# Mutations in a minibinder modelled against a Planctomycetia antibiotic biosynthesis monooxygenase

The starting design was a 90-residue minibinder that sat against its target, an antibiotic biosynthesis monooxygenase from Planctomycetia, mainly through its fourth and fifth strands. All structures and binding outcomes here were predictions, with no measurements behind them.

Target sequence: MKINRRTLLASGTALAGLSYLGGGLQAGGAETATVPADAIILTAMVKAKTGQEEAVKKALMSMVEPTRQEPGCLCYNLHQSKSAPTNFMFYEQWASKKALDAHGKTPHMKALGGKLKGKTDKGGGVVFYELLE

Starting design: EPYFEDAEDVLDYILEDRDIENIDDISYEYDEENNSYTFYLDLEDNGYRIKLQYSEDGSTVDFYIYMYFGDDDDYVAIAFGLGTYNTKKQ

Predicted complex (target, then binder):
């Protein structure tokens, strides 16, 4: 029996997107937040060359399921900008440095470079965050 | 040059701590205005970019580790680590 992880992500993602429409609405209120205080939180942006959006999307989508199965992956969500469809962003949370280091050595990470070669543009990057609340 | 040796010591410590081995090539850039180093490490299947950002008085150094792919494009798909070290005289 297979569990469709796409269904779980779709239901959560839609509700999260609405929380920022009111301006000043805080995302707090979870009584059982289990994110470790030392969790590594980051965004990773990838820009597709114009005309390569679907190829890049497919390559990045291939990362989602394998990465979520990795030990220490707490969150791994892929997004595409509505206003600039060439722009993709992973939101990631990792339990430890060792978990993130191991992620870099996985077969799906090693395969990603070949899938993206020649299809990406400048202006991507990674930003680390500290949880403030 | 003196700051390069200190930055190279930090790099060596990061490589050992992260178990990064079999590096084919290393190059770097130094941004004197911001007192930051960026090391580019090429391996067989991937590469790393390691940025060292010294504090204004040189007493600490923040580090950022990125993994990158391909030969011609500078793109980073996944961050690999971050932290801060104290330095003795910097």
């Amino acid at each position: 029996m297979k569990i469709n992880r796409r269904t779980l992500l779709a239901s959560g993602t839609a509700l999260a997107g609405l929380s920022y429409l009111g301006g000043g609405l805080q995302a707090g209120g979870a009584e059982t937040a289990t994110v470790p205080a030392d969790a590594i939180i980051l965004t990773a942006m990838v820009k597709a060359k114009t005309g390569q959006e679907e190829a890049v999307k497919k390559a990045l989508m291939s990362m989602v399921e394998p990465t979520r199965q990795e030990p220490g992956c707490l969150c791994y969500n892929l997004h595409q900008s509505k206003s600039a469809p060439t722009n993709f962003m992973f939101y990631e949370q990792w339990a430890s440095k060792k978990a993130l280091d191991a992620h870099g050595k996985t077969p799906h990470m090693k395969a990603l470079g070949g899938k993206l070669k020649g299809k990406t543009d400048k202006g991507g990057g990674v930003v680390f965050y500290e949880l403030l609340e | 040059e003196p700051y390069f040796e200190d930055a190279e010591d930090v790099l060596d410590y990061i490589l050992e701590d992260r178990d990064i081995e079999n590096i084919d090539d290393i190059s770097y850039e130094y941004d004197e205005e911001n007192n930051s180093y960026t090391f580019y490490l090429d391996l067989e299947d991937n590469g790393y970019r390691i940025k060292l950002q010294y504090s204004e008085d040189g007493s600490t150094v923040d580090f950022y580790i990125y993994m990158y792919f391909g030969d011609d494009d500078d793109y980073v798909a996944i961050a690999f680590g971050l932290g801060t070290y104290n330095t003795k005289k910097q």

On binder strand 5, Ala79 lay against target Leu42, Val126 and Phe128, Ile78 against target Met109, Phe80 against target Gly104, and Leu82 against target Phe128. From strand 4, Tyr64 and Tyr66 met target Phe128 and Val126, respectively. Loop residue Phe69 covered target Leu112 and Gly113, while Arg18 in helix 1 formed a salt bridge with target Asp101.

Residues belong to the binder unless assigned to the target. Each design was made from the baseline, the best design up to that point.

(1) In silico, the M67K/Y75W/I78L variant's affinity was on par with the baseline. The pose shifted, but Leu78 retained isoleucine's hydrophobic contact with target Met109. Lys67 on strand 4 lost methionine's faint contact with that residue, while loop residue Trp75 newly grazed target Asp121 and Lys122.

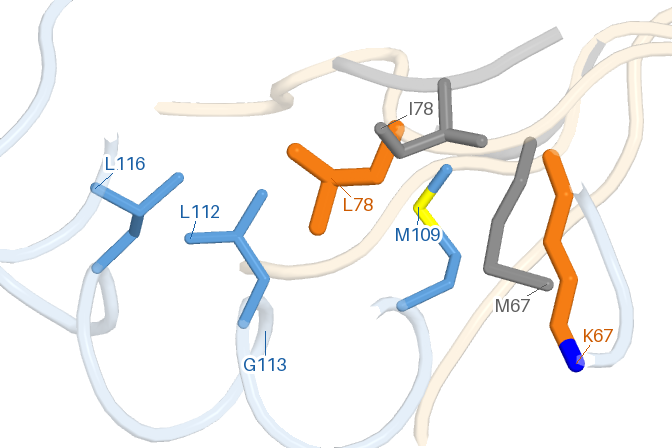
I78L and M67K near target Met109, Leu112, Gly113 and Leu116, with the old binder laid onto the new pose (old side chains gray, new ones orange, target residues blue). Dashes in these pictures mark polar contacts in a single prediction; the text follows the consensus of the predictions, so the two can differ.

(2) The predicted outcome of K51Y for target engagement was essentially no change. Lys51, on strand 3, had made no persistent target contact. The variant could not be placed reliably, leaving the tyrosine's role unknown.

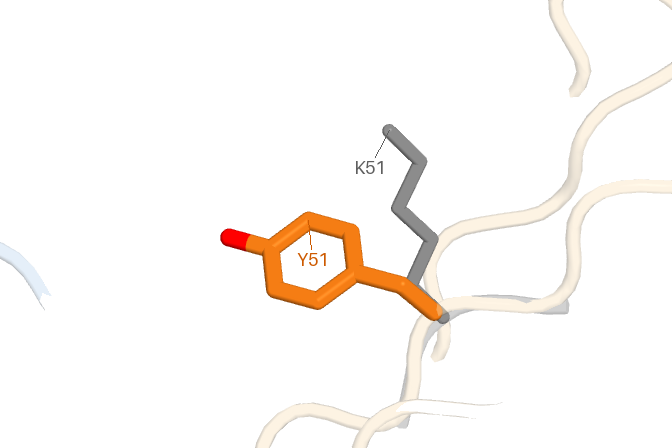
K51Y laid onto the earlier pose, with no target residue near enough to draw.

(3) Carrying D73E, the binder was expected to bind much like the baseline. The longer loop side chain kept its negative charge and just reached target Lys122, apparently too marginal a contact to matter.

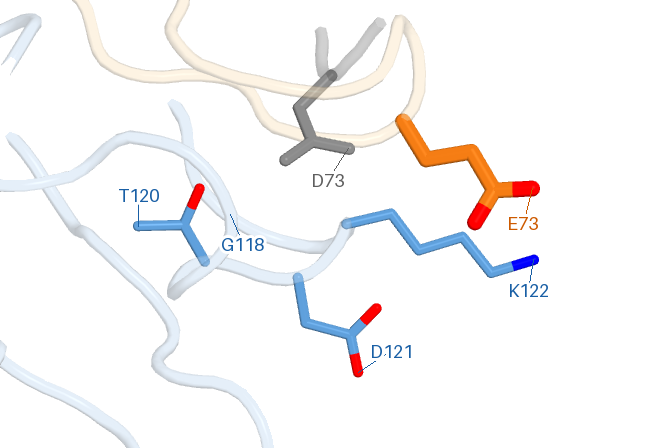
D73E with target Gly118, Thr120, Asp121 and Lys122.

(4) The computed affinity of D19S/F69Y/L82R declined relative to the baseline. Loop residue Asp19 had lacked a stable target partner, whereas Phe69 had covered target Leu112 and Gly113, and Leu82 had met target Phe128. Adding a hydroxyl and a charge at these nonpolar contacts may have been costly, but no reliable pose emerged and no mutation could be singled out.

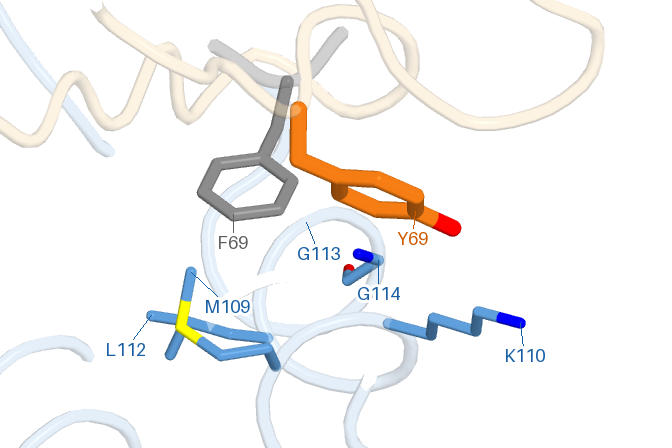
F69Y laid onto the earlier pose, near target Met109, Leu112 and Gly113.

(5) For Y66S/F69V/Y75N, the modelled outcome was no appreciable change in engagement. In a shifted pose, Ser66 gave up the ring's contact with target Val126, Val69 lay against target Gly113 and Leu116, and Asn75 gained contact with target Lys122. Losses and gains may have balanced.

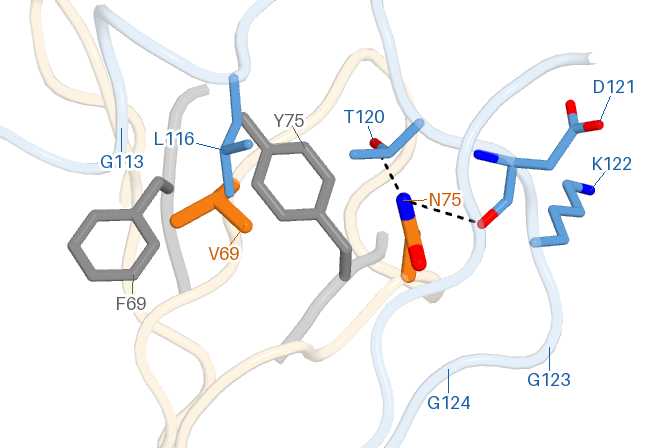
F69V and Y75N with target Gly113, Leu116 and Lys122.

(6) With F80P, predicted binding was about the same as the baseline's. Phenylalanine's contact with target Gly104 gave way to a light touch of proline on target Leu100. Arg18 now rested against target Gly104, perhaps compensating.

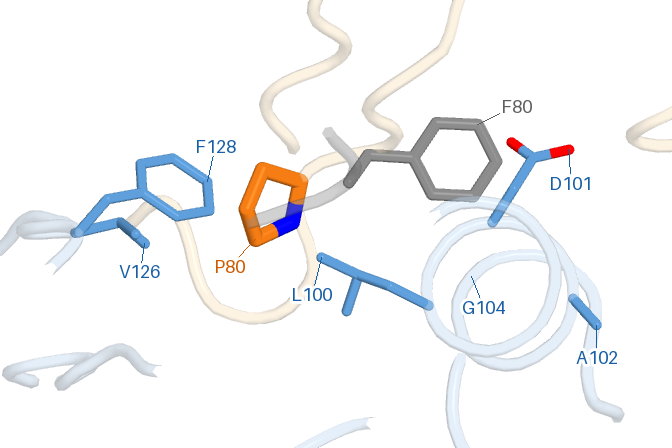
F80P with target Leu100, Asp101 and Gly104.

(7) In silico, the affinity of D19N/A77D/A79G roughly matched the baseline. Gly79 lost alanine's contacts with target Leu42, Val126 and Phe128 and only brushed target Met109. Loop position 77 traded a faint contact with target Ala44 for one with target Gly125, Asn19 stayed unengaged, and Arg18 approached the like-charged target Lys105. These contacts did not explain the lack of a penalty.

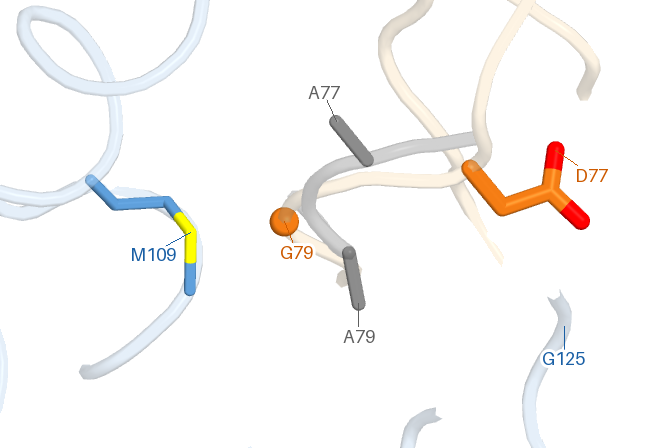
A79G and A77D near target Met109 and Gly125, with the old binder laid onto the new pose.

(8) The predicted outcome of V76P for engagement was an improvement. Val76, in the loop before strand 5, had only grazed target Met45; in the shifted pose, Pro76 formed a main-chain hydrogen bond with the backbone of target Gly125. Proline restricts backbone motion and may have held its carbonyl ready for this bond. This design became the baseline.

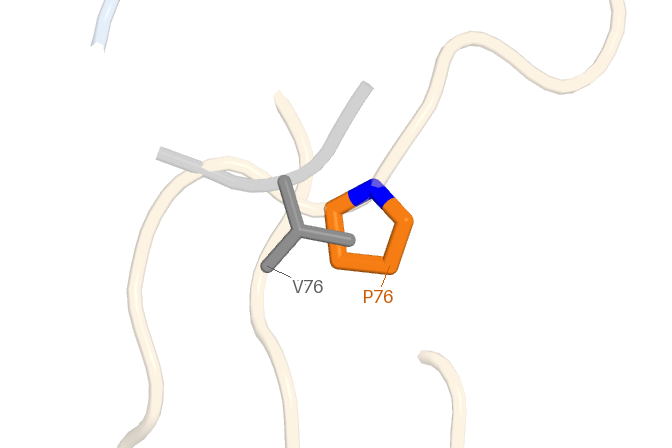
V76P with the old binder laid onto the new pose and no target residue near enough to draw.

(9) Carrying E44Y, the binder was predicted to be weaker than the baseline. Loop residue Glu44 had lightly touched target Lys117, so removing its charge may have cost an electrostatic attraction. No dependable pose was available to support this inference.

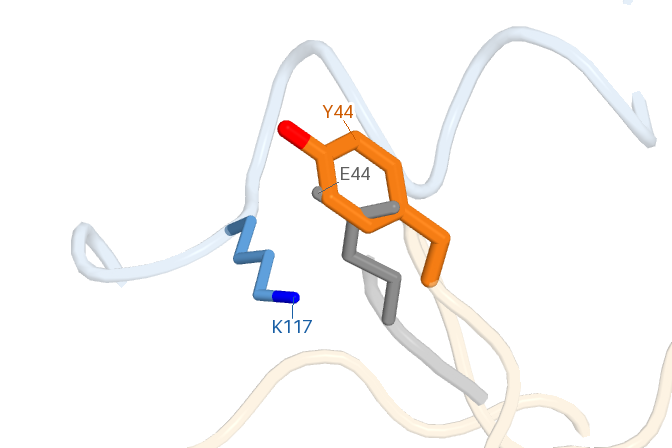
E44Y with target Lys117.

(10) The F80A variant's computed affinity improved greatly over the baseline. Phe80 had lain against target Gly104 and Met109, sharing a backbone hydrogen bond with the former. Ala80 only skimmed these residues and target Leu100 and Asp101. The pose shifted, Ala79 gained contact with target Leu100, and Pro76 lost its bond to target Gly125. Removing the ring plausibly let strand 5 settle better against the target, while alanine, unlike the earlier proline, preserved an ordinary backbone. F80A joined V76P in the baseline.

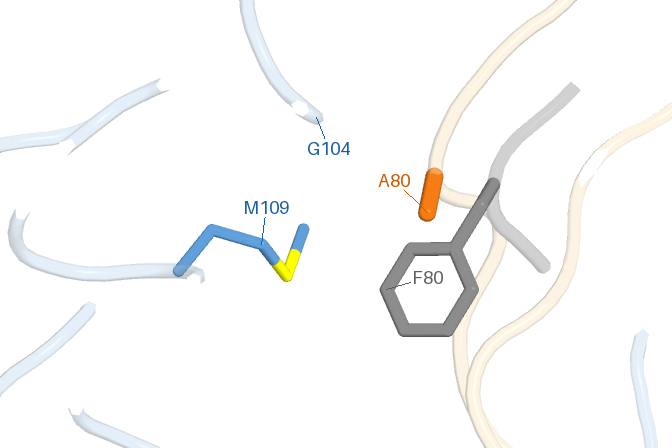
F80A with target Gly104 and Met109.

(11) The modelled outcome of Y66A/A77F/A80Y was a large loss of engagement. Ala66 no longer reached target Val126 and Phe128, although Tyr64 picked up the latter. Phe77 met target Val46, and Tyr80 lay against target Leu42, Leu100 and Val126, where both alanines had made only light contacts. As the pose shifted, Glu44 lost a backbone hydrogen bond to target Lys117, and Asp45 and Asn46 left target Gly113. The added bulk may have displaced that loop, though individual effects were not separable.

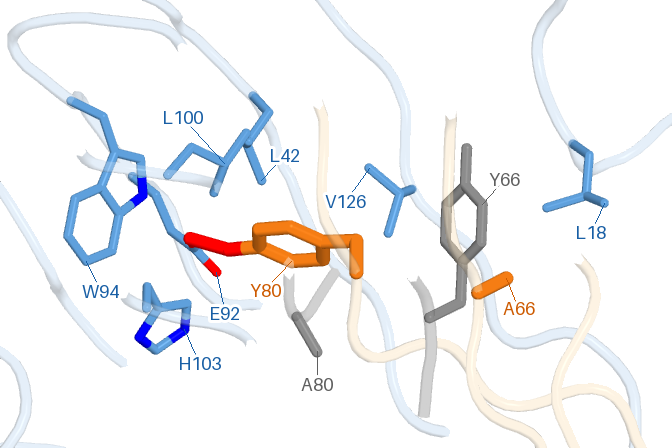
A80Y and Y66A with target Leu42, Leu100 and Val126.

(12) With Y40E, the binder was expected to be about as strong as the baseline. The pose moved, but neither residue at this strand 2 position held a target contact, which probably explained the tolerance.

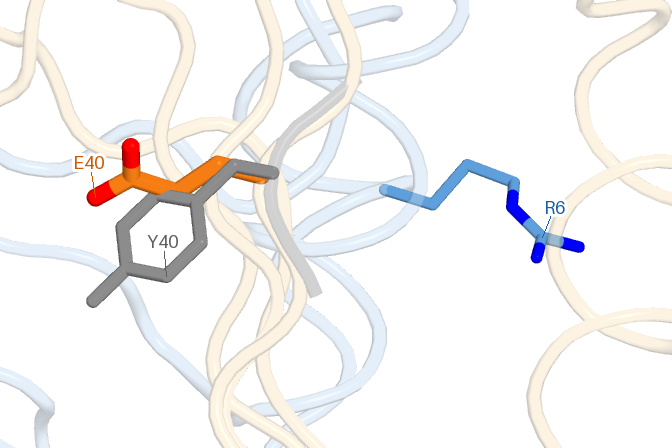
Y40E with target Arg6.

(13) In silico, the M67E variant's affinity fell below the baseline. Met67 had rested against target Met109; in a shifted pose, Glu67 merely brushed target Met109 and Gly113, although Pro76 regained its backbone bond to target Gly125. A carboxylate probably suited this nonpolar contact poorly. Lysine had been tolerated in design 1, but alongside other mutations and when methionine's contact was only marginal.

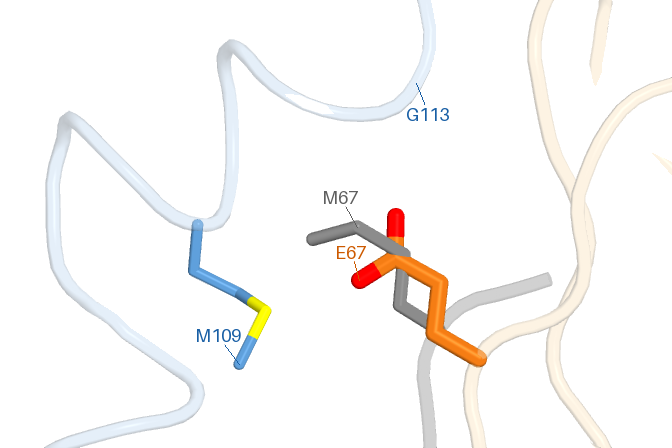
M67E with target Met109 and Gly113.

(14) The predicted outcome of A79L was a loss of engagement. Leucine kept alanine's contacts with target Leu100 and Val126 but exchanged target Leu42 for target Phe128, against which Tyr64 replaced Tyr66. The larger side chain may have disturbed an already close fit.

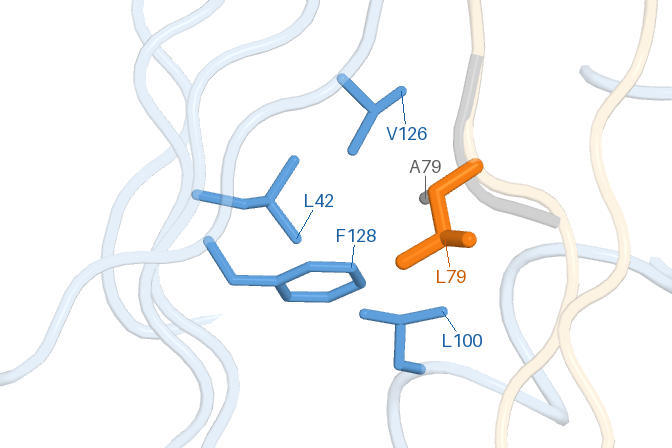
A79L with target Leu42, Leu100, Val126 and Phe128.

(15) Carrying D45T, the binder was modelled as comparable in strength to the baseline. Threonine preserved this loop position's contacts with target Gly113, Gly114 and Lys117 but lost the salt bridge to the lysine, suggesting that this charge pair was dispensable.

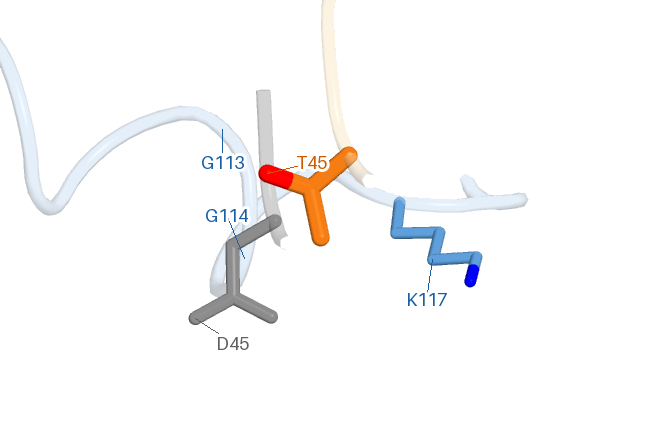
D45T with target Gly113, Gly114 and Lys117.

(16) The computed affinity of I26L/Y28F/D31Q was level with the baseline. On strand 1, position 26 lost a faint contact with target Asn4, position 28 stopped grazing target Ile3 and Asn4, and position 31 remained unengaged. Pro76 gained a backbone hydrogen bond with target Val126, without evident benefit.

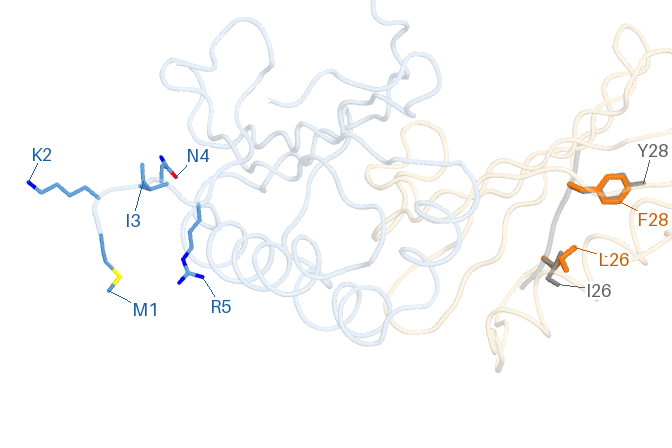
I26L and Y28F with target residues Met1 to Arg5.

(17) For A79I, the predicted outcome was reduced engagement. Isoleucine retained target Leu42, Leu100 and Val126 and added target Phe128, which Tyr66 lost; Ile78 gained target Val46. As with leucine, extra hydrophobic bulk seemed to compete with Tyr66 rather than improve the fit.

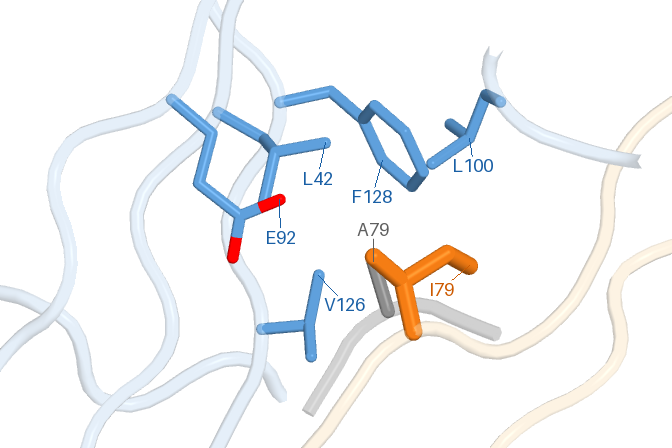
A79I with target Leu42, Leu100, Val126 and Phe128.

(18) With E29Y/D73E/A77G, the binder was predicted to be stronger than the baseline. Positions 29 (strand 1) and 73 held no lasting target contact before or after. Gly77 kept alanine's light contacts with target Ala44, Met45, Gly125 and Val126 and also brushed target Val46. In the shifted pose, Phe69 formed a backbone hydrogen bond with target Gly118 and lay against target Thr120, to which Gly70 made a backbone hydrogen bond; Ala79 lost target Leu100. Glycine's flexibility may have let the loop settle, but A77G was never tested alone. All three mutations were retained.

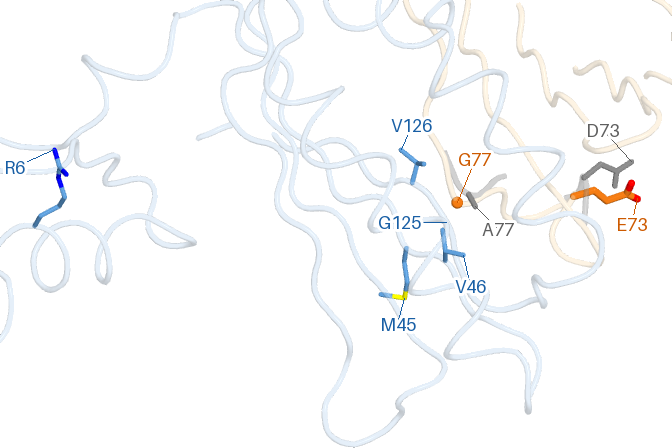
A77G and D73E with target Met45, Val46, Gly125 and Val126.

Design 18, combining E29Y, D73E, V76P, A77G and F80A, was the best overall, with a confidently modelled interface and far better predicted binding than the start.

Final design: EPYFEDAEDVLDYILEDRDIENIDDISYYYDEENNSYTFYLDLEDNGYRIKLQYSEDGSTVDFYIYMYFGDDEDYPGIAAGLGTYNTKKQ

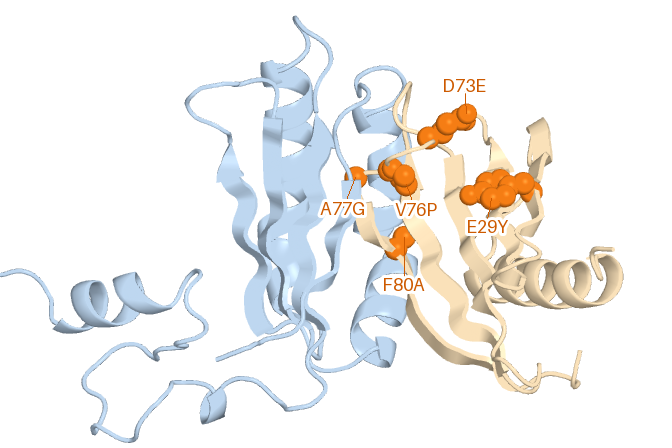
The final complex, with the target pale blue, the binder pale orange and side chains differing from the start as orange spheres.

Overall, the predictions favored a binder that covered the target's hydrophobic surface without crowding it. In the final model, Ile78 met target Val46, Phe90, Met109 and Leu112; Ala79 met target Leu42 and Val126; and Leu82 met target Ile40, Lys97 and Leu100. Tyr66 on target Val126, Met67 on target Met109, and Phe69 on target Leu112 and Leu116 extended this nonpolar surface. Around it, the loop from Phe69 to Tyr75 hydrogen-bonded to target Gly118, Thr120 and Gly125, while Asp17, Arg18, Asp45 and Asp71 formed salt bridges with target Lys105, Asp101, Lys117 and Lys49, respectively.

The clearest predicted preferences were alanine at binder positions 79 and 80 and proline at 76, with more tentative support for glycine at 77. The predictions disfavored larger aliphatic side chains at 79, an aromatic ring at 80, glutamate in place of Met67 and tyrosine in place of Glu44.